The site on this SpoVT-AbrB domain-containing protein from Bacillaceae posed a mixed chemical problem: exposed hydrophobic side chains on its strands lay among acidic and basic residues, so a nanobody had to cover a greasy surface while accommodating both kinds of charge. All structures and binding outcomes here were computed, not measured.

Target sequence: MVIFTGKTYKNDKGYLYIPVTWREEFNLRSGKVVGIDYKNDCLVIDSKPSREYKQKIDSKGNLTIPLDLREKLHSNNFHIIIEQLEERIILAPILD

Starting nanobody: EVQLVESGGGVVQPGRSLRLSCAASGFTFSDDKMHWVRQAPGKGLEWIGNIDTGGSTEYNPSLKSLVTISRDDSTNTLYLQMNSLRAEDTAIYYCAREAYDDDYGNPYPIVTFSWGKGTLVTVSS

Predicted complex (target, then binder):
């Protein structure tokens, strides 16, 4: 099931706030390591071990997006989308 | 390269029906799950529903009785039928492509989204 959260990620800020509801459902506590992949101007974030980038969730529920990923992205604003059954977060670009 | 172009929006009276279209190009349309989403003024993005490659649909429960999604793979076109339109249905309507990549050797396939620019629907008396 795909859920469009109505929240956004801003690439000029470089950190993603993961809403508490999804952090709790996906067991994404502070210090949890998640994986990040880039494809089609999107970022794909989950706990799968094969993802290209690894990042920790901080004590406030934020995830820092690596600078080299941020530099690949063409948009500054992204919809935060949840793929619930896959326990996955997708950042999809908002078109100008 | 990938293009999604929504059309069929406009001003329509409450209680009427409207069919929106989304013309797709630059990818193999029949291989991808497609979605309709909308954004009302001052609100976040709201999911309407999807249709998979086999033609099966899922809908937002709050809209399920009012909308129907279909696809025509021979013309690379996605459709949204909306019935009994209300003022709260005023929004920009977007089609979205859910692209699935299941590369050999990757046990965790990647899903990404592409969007159209949207078509405005205004429900007004």
């Amino acid at each position: 099931m795909v859920i469009f959260t109505g929240k956004t990620y801003k690439n000029d800020k470089g950190y993603l706030y993961i809403p508490v509801t999804w952090r709790e459902e996906f067991n994404l506590r502070s210090g949890k390591v998640v994986g990040i992949d880039y494809k089609n101007d999107c970022l794909v974030i989950d706990s799968k071990p094969s993802r290209e980038y690894k990042q920790k969730i901080d004590s406030k529920g934020n995830l820092t997006i690596p600078l080299d990923l941020r530099e690949k992205l063409h948009s500054n604003n992204f919809h935060i989308i949840i793929e619930q059954l896959e326990e996955r977060i997708i950042l999809a670009p908002i078109l100008d | 390269e990938v293009q999604l172009v929504e059309s069929g929006g406009g001003v329509v009276q409450p209680g009427r029906s409207l069919r929106l279209s989304c013309a797709a190009s630059g990818f193999t349309f029949s291989d991808d799950k497609m979605h309709w989403v909308r954004q009302a003024p001052g609100k976040g993005l709201e999911w309407i529903g999807n249709i998979d490659t086999g033609g099966s649909t899922e809908y937002n429960p709050s809209l399920k009785s009012l909308v129907t999604i279909s696809r025509d793979d021979s013309t690379n076109t996605l459709y949204l039928q909306m019935n009994s339109l209300r003022a709260e249905d005023t929004a920009i309507y977007y089609c979205a492509r859910e692209a699935y990549d299941d590369d050999y050797g990757n046990p965790y396939p990647i899903v990404t989204f592409s969007w159209g620019k949207g078509t405005l629907v205004t429900v007004s008396s």

Numbering is sequential along each chain and follows no antibody scheme. In the starting model, binder framework residues V37, L45, W47 and W115 gathered around target F4, while CDR3 reached from the hydrophobic strands to the target's K48–R51 loop. Every change below was made in the binder, and each mutant was compared with the current lead, initially this design.

## Mutant 1

D101→N + F113→P was disfavored by the calculation. Binder D101 had formed a salt bridge with target K39, and F113 had rested against target V2, I81 and I90. The mutant could not be placed reliably. Losing the charge, losing the aromatic ring or constraining the backbone could each have contributed.

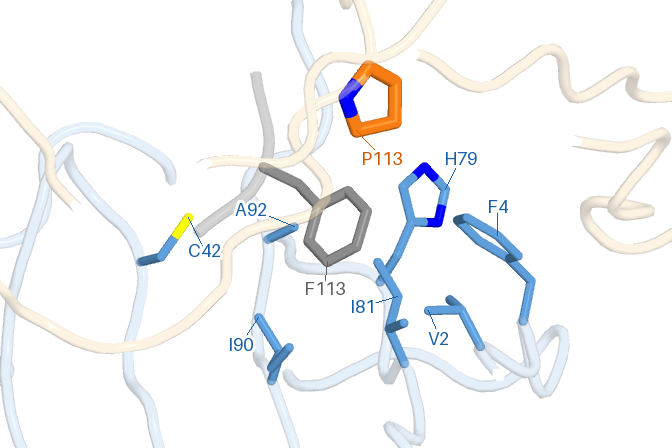
F113→P is overlaid on the earlier pose near target V2, F4, I81 and I90, with the old side chain gray, the new one orange and target residues blue. Throughout, dashed lines are the polar contacts of just the one model drawn; the text follows the consensus of the predictions, so the two can differ.

## Mutant 2

P109→Q gave a poorer predicted binder. The proline had only grazed target R51 and R88, so its contacts hardly explained why the binding geometry became uncertain. Its ring may have helped shape CDR3.

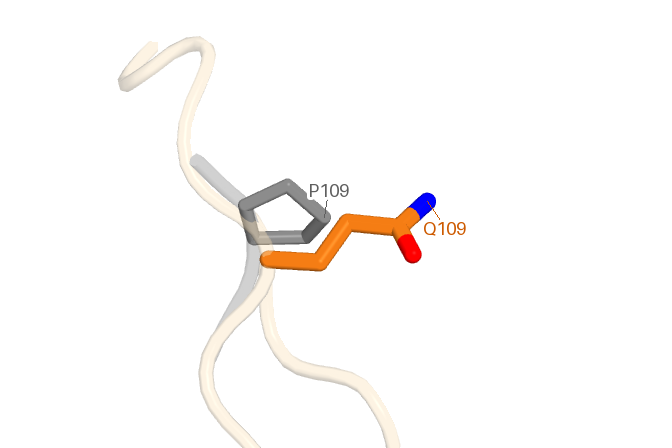
P109→Q is overlaid on the earlier pose, with no target residue near enough to draw.

## Mutant 3

The calculation disfavored A99→F + V111→D. Binder A99 had made no lasting contact, whereas V111 had leaned on target I90. No dependable complex emerged. A carboxylate beside that isoleucine could have been costly, as could the added bulk of phenylalanine.

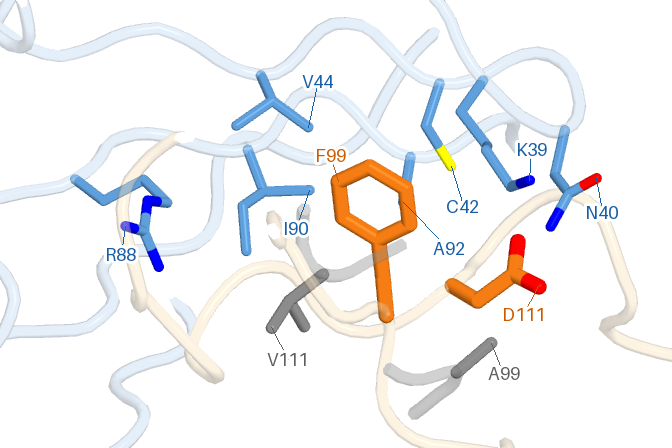
V111→D + A99→F is superimposed on the earlier pose near target V44, R88 and I90.

## Mutant 4

H35→L + Y108→W + I110→K was a poorer predicted binder. Binder H35, in CDR1, had touched target V2; Y108 had lain along target K48, P49 and S50 with a backbone hydrogen bond to R51; and I110 had met target D37, K39 and V44. The new contacts were unresolved, although a lysine beside target K39 might have been repelled.

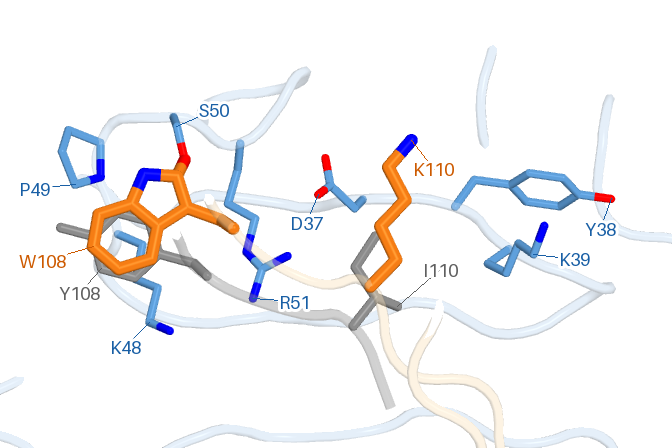
Y108→W + I110→K is shown with target D37, K39 and K48–R51.

## Mutant 5

E98→Q was favored by the calculation and became the current lead. Binder E98 had sat close to another negative charge, target E83. Glutamine, similar in size but neutral, only brushed target V2 and E83, and binder H35 lost its contact with V2. The gain therefore probably came from relieving repulsion.

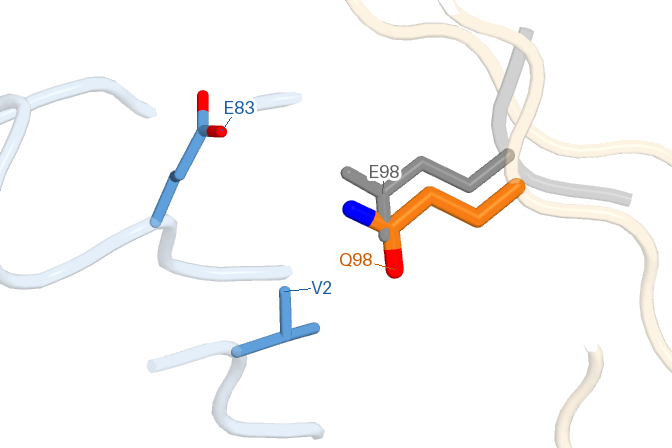
E98→Q is shown beside target V2 and E83.

## Mutant 6

D103→Q + Y108→N made a better predicted binder, and both changes were carried forward. Binder position 103 gave up a marginal contact with target K39. The smaller N108 covered less of the target loop than tyrosine had, but still touched K48 and hydrogen-bonded to R51. Elsewhere, binder Q98 and Y100 gained hydrogen bonds to target E83, and binder H35 regained target V2. CDR3 may have settled differently, though neither change could be credited alone.

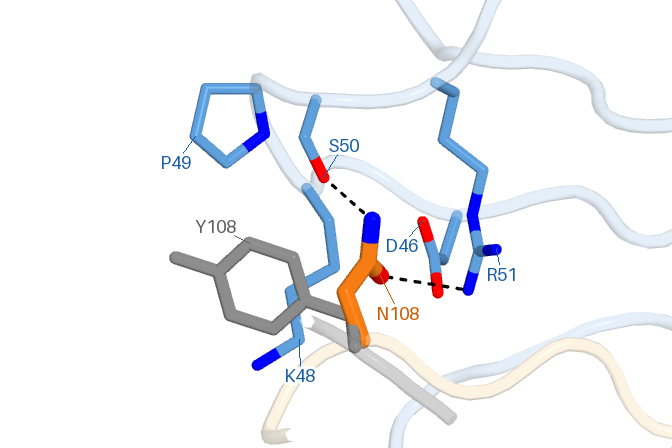
Y108→N appears against target D46 and K48–R51.

## Mutant 7

D101→I + N108→D was strongly disfavored by the calculation. Isoleucine could not replace the salt bridge to target K39, and aspartate altered the residue that had hydrogen-bonded to target R51. An acid might seem suited to that basic loop, but the pair yielded no trustworthy pose from which to judge it.

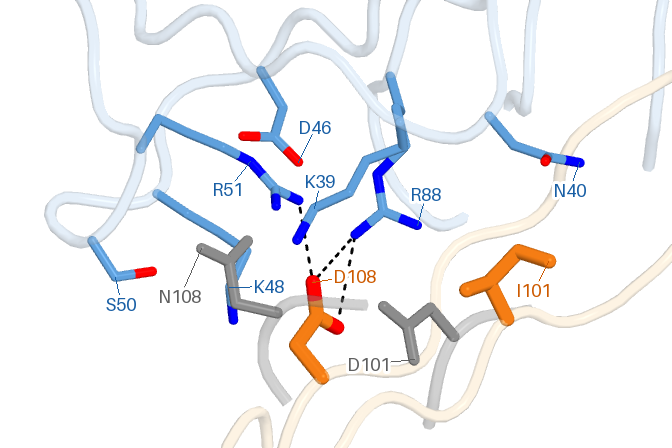
N108→D + D101→I is drawn with target K39, K48 and R51.

## Mutant 8

P107→G + N108→P + V111→T produced a far better predicted binder, which became the current lead. Binder G107, like the proline before it, made no stable contact. P108 lay against target K48, S50 and R51, replacing asparagine's hydrogen bond with broader packing. Binder V111 had touched target E83, R88 and I90; threonine, similar in shape but carrying a hydroxyl, stayed against E83 and hydrogen-bonded to it.

Meanwhile, binder Q98 and Y100 lost their hydrogen bonds to target E83, and binder D101 lost packing against target K39 while keeping the salt bridge. Either the relocated proline or the new hydroxyl could have driven the gain.

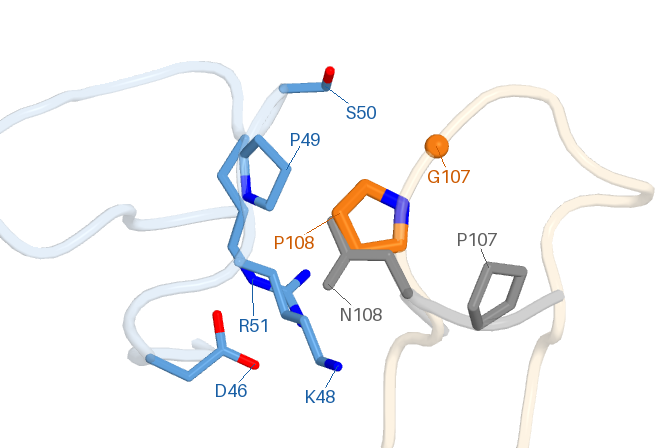
N108→P + P107→G is shown alongside target D46 and K48–R51.

## Mutant 9

H35→L + I110→N + T112→E was a much poorer predicted binder. In the current lead, binder H35 touched target F4, I110 lay against target K39, and T112 fitted against target K39, N40 and C42. The mutant's placement was uncertain. More polar residues at 110 and 112 may have spoiled that packing.

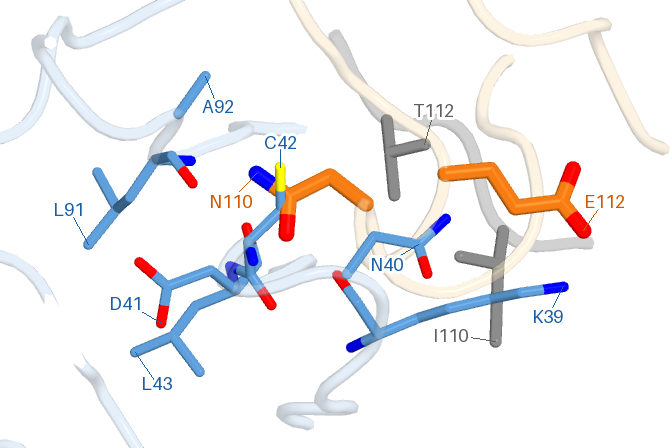
T112→E + I110→N is laid onto the earlier pose near target K39, N40 and C42.

## Mutant 10

The calculation strongly disfavored D101→W + T111→Y + F113→V. The changes removed the acid paired with target K39, the threonine bonded to target E83, and the ring covering target V2, F4, I81 and I90. With no reliable complex, their separate costs remained unknown.

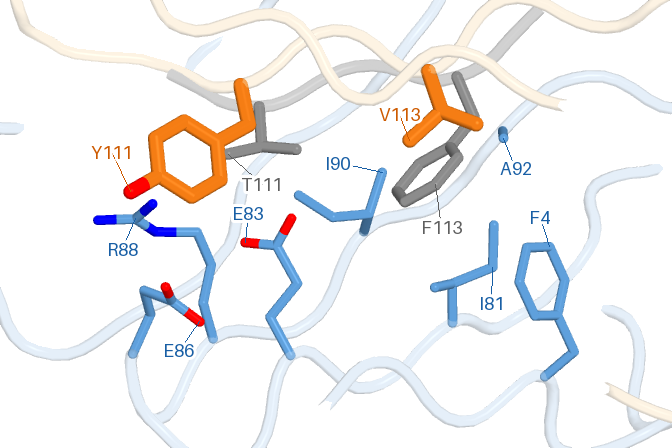
F113→V + T111→Y appears among target F4, I81, E83 and I90.

## Mutant 11

P109→L + F113→I gave a far poorer predicted binder. Binder P109 had made a backbone hydrogen bond to target R51, and F113 had covered the hydrophobic patch. Both replacements were nonpolar, yet no convincing arrangement was found, suggesting that shape or loop rigidity mattered beyond hydrophobicity.

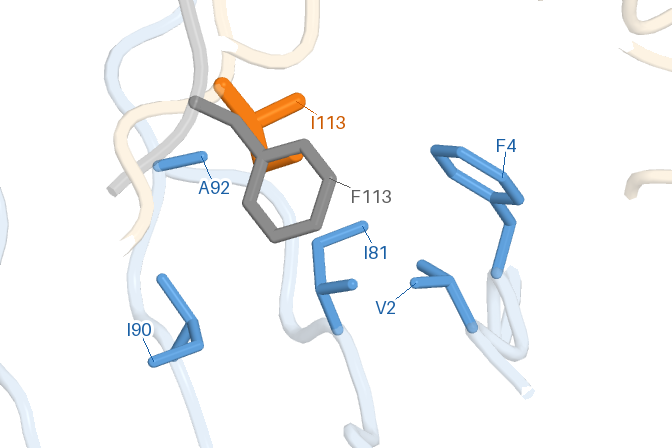
F113→I is shown with target V2, F4, I81 and I90.

## Mutant 12

Q103→H + I110→D + F113→K was heavily disfavored by the calculation. Binder Q103 had only skimmed target D37, while I110 had rested on target K39 and F113 on the hydrophobic patch. New contacts could not be assigned, but burying lysine in that patch would plausibly have carried a desolvation cost.

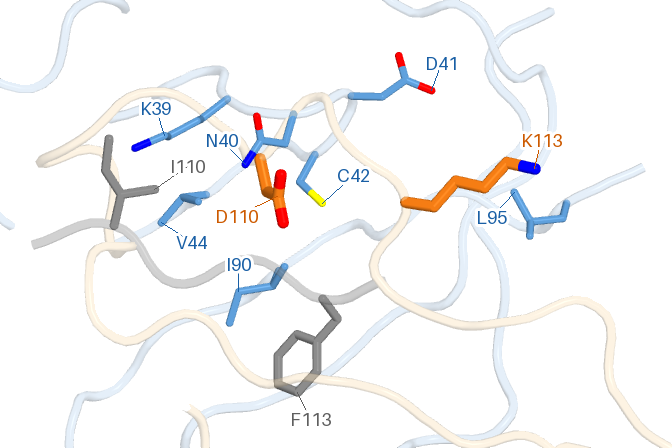
F113→K + I110→D is overlaid on the earlier pose near target K39, V44 and I90.

## Mutant 13

With Q98→E + F113→A, the nanobody became a much poorer predicted binder. The changes restored an acid where glutamine had lightly touched target E83, and cut the ring over the hydrophobic patch down to a methyl group. Repulsion and lost packing were both plausible, although the pose was too uncertain to confirm either.

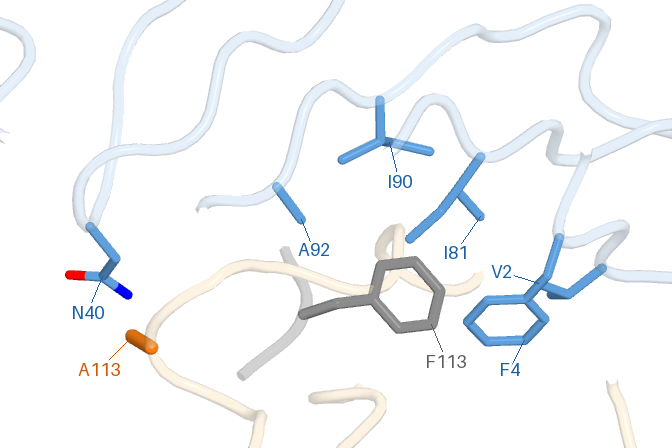
F113→A is superimposed on the earlier pose beside target V2, F4, I81 and I90.

## Mutant 14

I110→N + T112→L + F113→M was strongly disfavored by the calculation. The original side chains had together spanned target K39, N40, C42 and the hydrophobic patch, and the mutant had no well-defined placement. Flexible methionine may have substituted poorly for a flat ring, but the other changes could equally have been responsible.

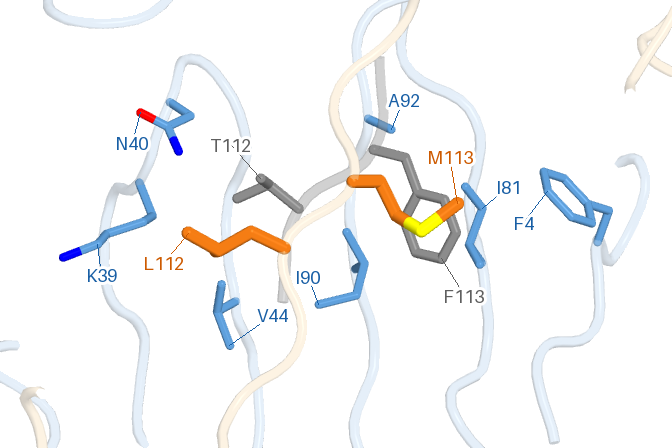
F113→M + T112→L is drawn with target F4, K39, N40, I81 and I90.

## Mutant 15

D101→S yielded a far poorer predicted binder. Serine still reached target K39, but through a hydrogen bond in place of aspartate's salt bridge. Because this change stood alone, it suggested that the negative charge itself mattered, consistent with the mutants carrying asparagine, isoleucine or tryptophan here.

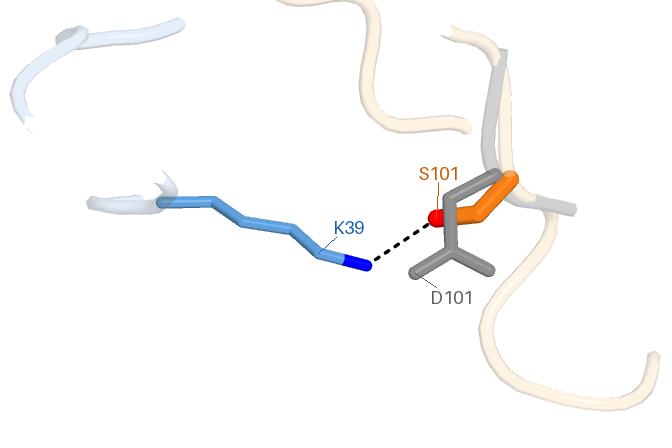
D101→S is shown next to target K39.

## Mutant 16

The calculation heavily disfavored P108→R + I110→G + T111→F. The replaced residues had contacted the target's basic loop, K39 and E83, respectively, and no credible pose remained. Arginine may have been repelled by target K48 and R51, while glycine offered no side chain for packing and phenylalanine no hydroxyl for E83.

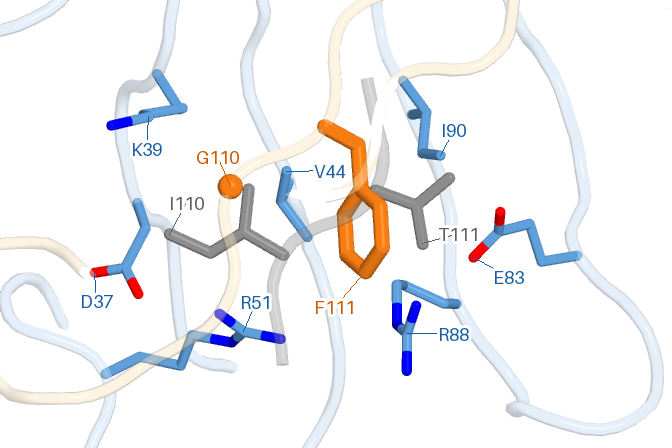
T111→F + I110→G appears with target K39, V44, E83 and I90.

## Mutant 17

T111→Y was a much poorer predicted binder. Tyrosine still touched target E83 but did not hydrogen-bond to it. Binder P108 lost target S50, and the backbone hydrogen bond of binder P109 moved from target R51 to R88. Added packing of binder D101 against target K39 and binder I110 against target V44 did not compensate. The larger side chain probably misplaced its hydroxyl and shifted the loop.

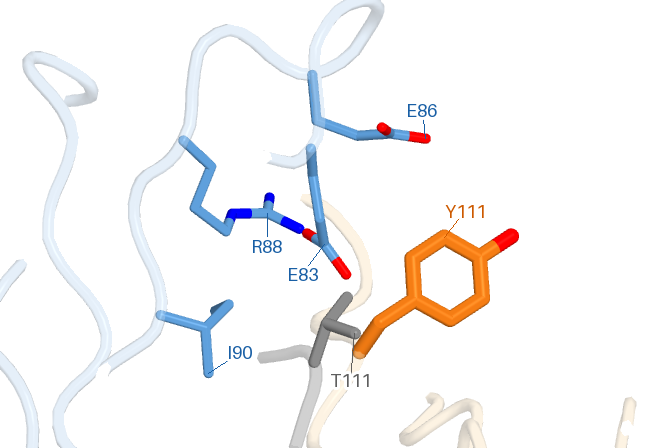
T111→Y is shown among target E83, E86, R88 and I90.

## The resulting design

Mutant 8 was the best overall and a far better predicted binder than the start, with a confidently modelled interface. It carried E98→Q + D103→Q + P107→G + Y108→P + V111→T.

Final sequence: EVQLVESGGGVVQPGRSLRLSCAASGFTFSDDKMHWVRQAPGKGLEWIGNIDTGGSTEYNPSLKSLVTISRDDSTNTLYLQMNSLRAEDTAIYYCARQAYDDQYGNGPPITTFSWGKGTLVTVSS

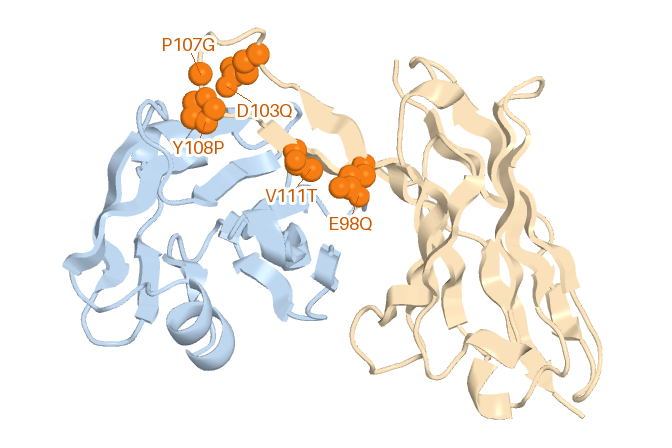
The whole final complex is shown with the target pale blue, the binder pale orange and side chains that differ from the start as orange spheres.

## What this target wants

The predictions favored a hydrophobic center with a chemically matched rim. Binder F113 covered target V2, F4, I81 and I90, supported by binder H35, V37, W47 and W115 around F4 and by binder L45 against target G6 and H79. Every mutant replacing F113 was disfavored, which argued for keeping the ring, although it was never changed alone.

At the rim, single changes supported an acid at binder position 101 for target K39, a neutral residue at 98 near target E83, and compact threonine over tyrosine at 111 to hydrogen-bond with E83. Proline at binder 109 was also preferred to glutamine. Combined changes gave more tentative support to binder G107 and P108, with the proline against the target's basic loop, and to binder I110 and T112 around target K39.

The calculations argued against placing an acid beside target E83, neutralizing the partner of target K39, putting an aromatic ring at binder 111, or giving up the one at binder 113.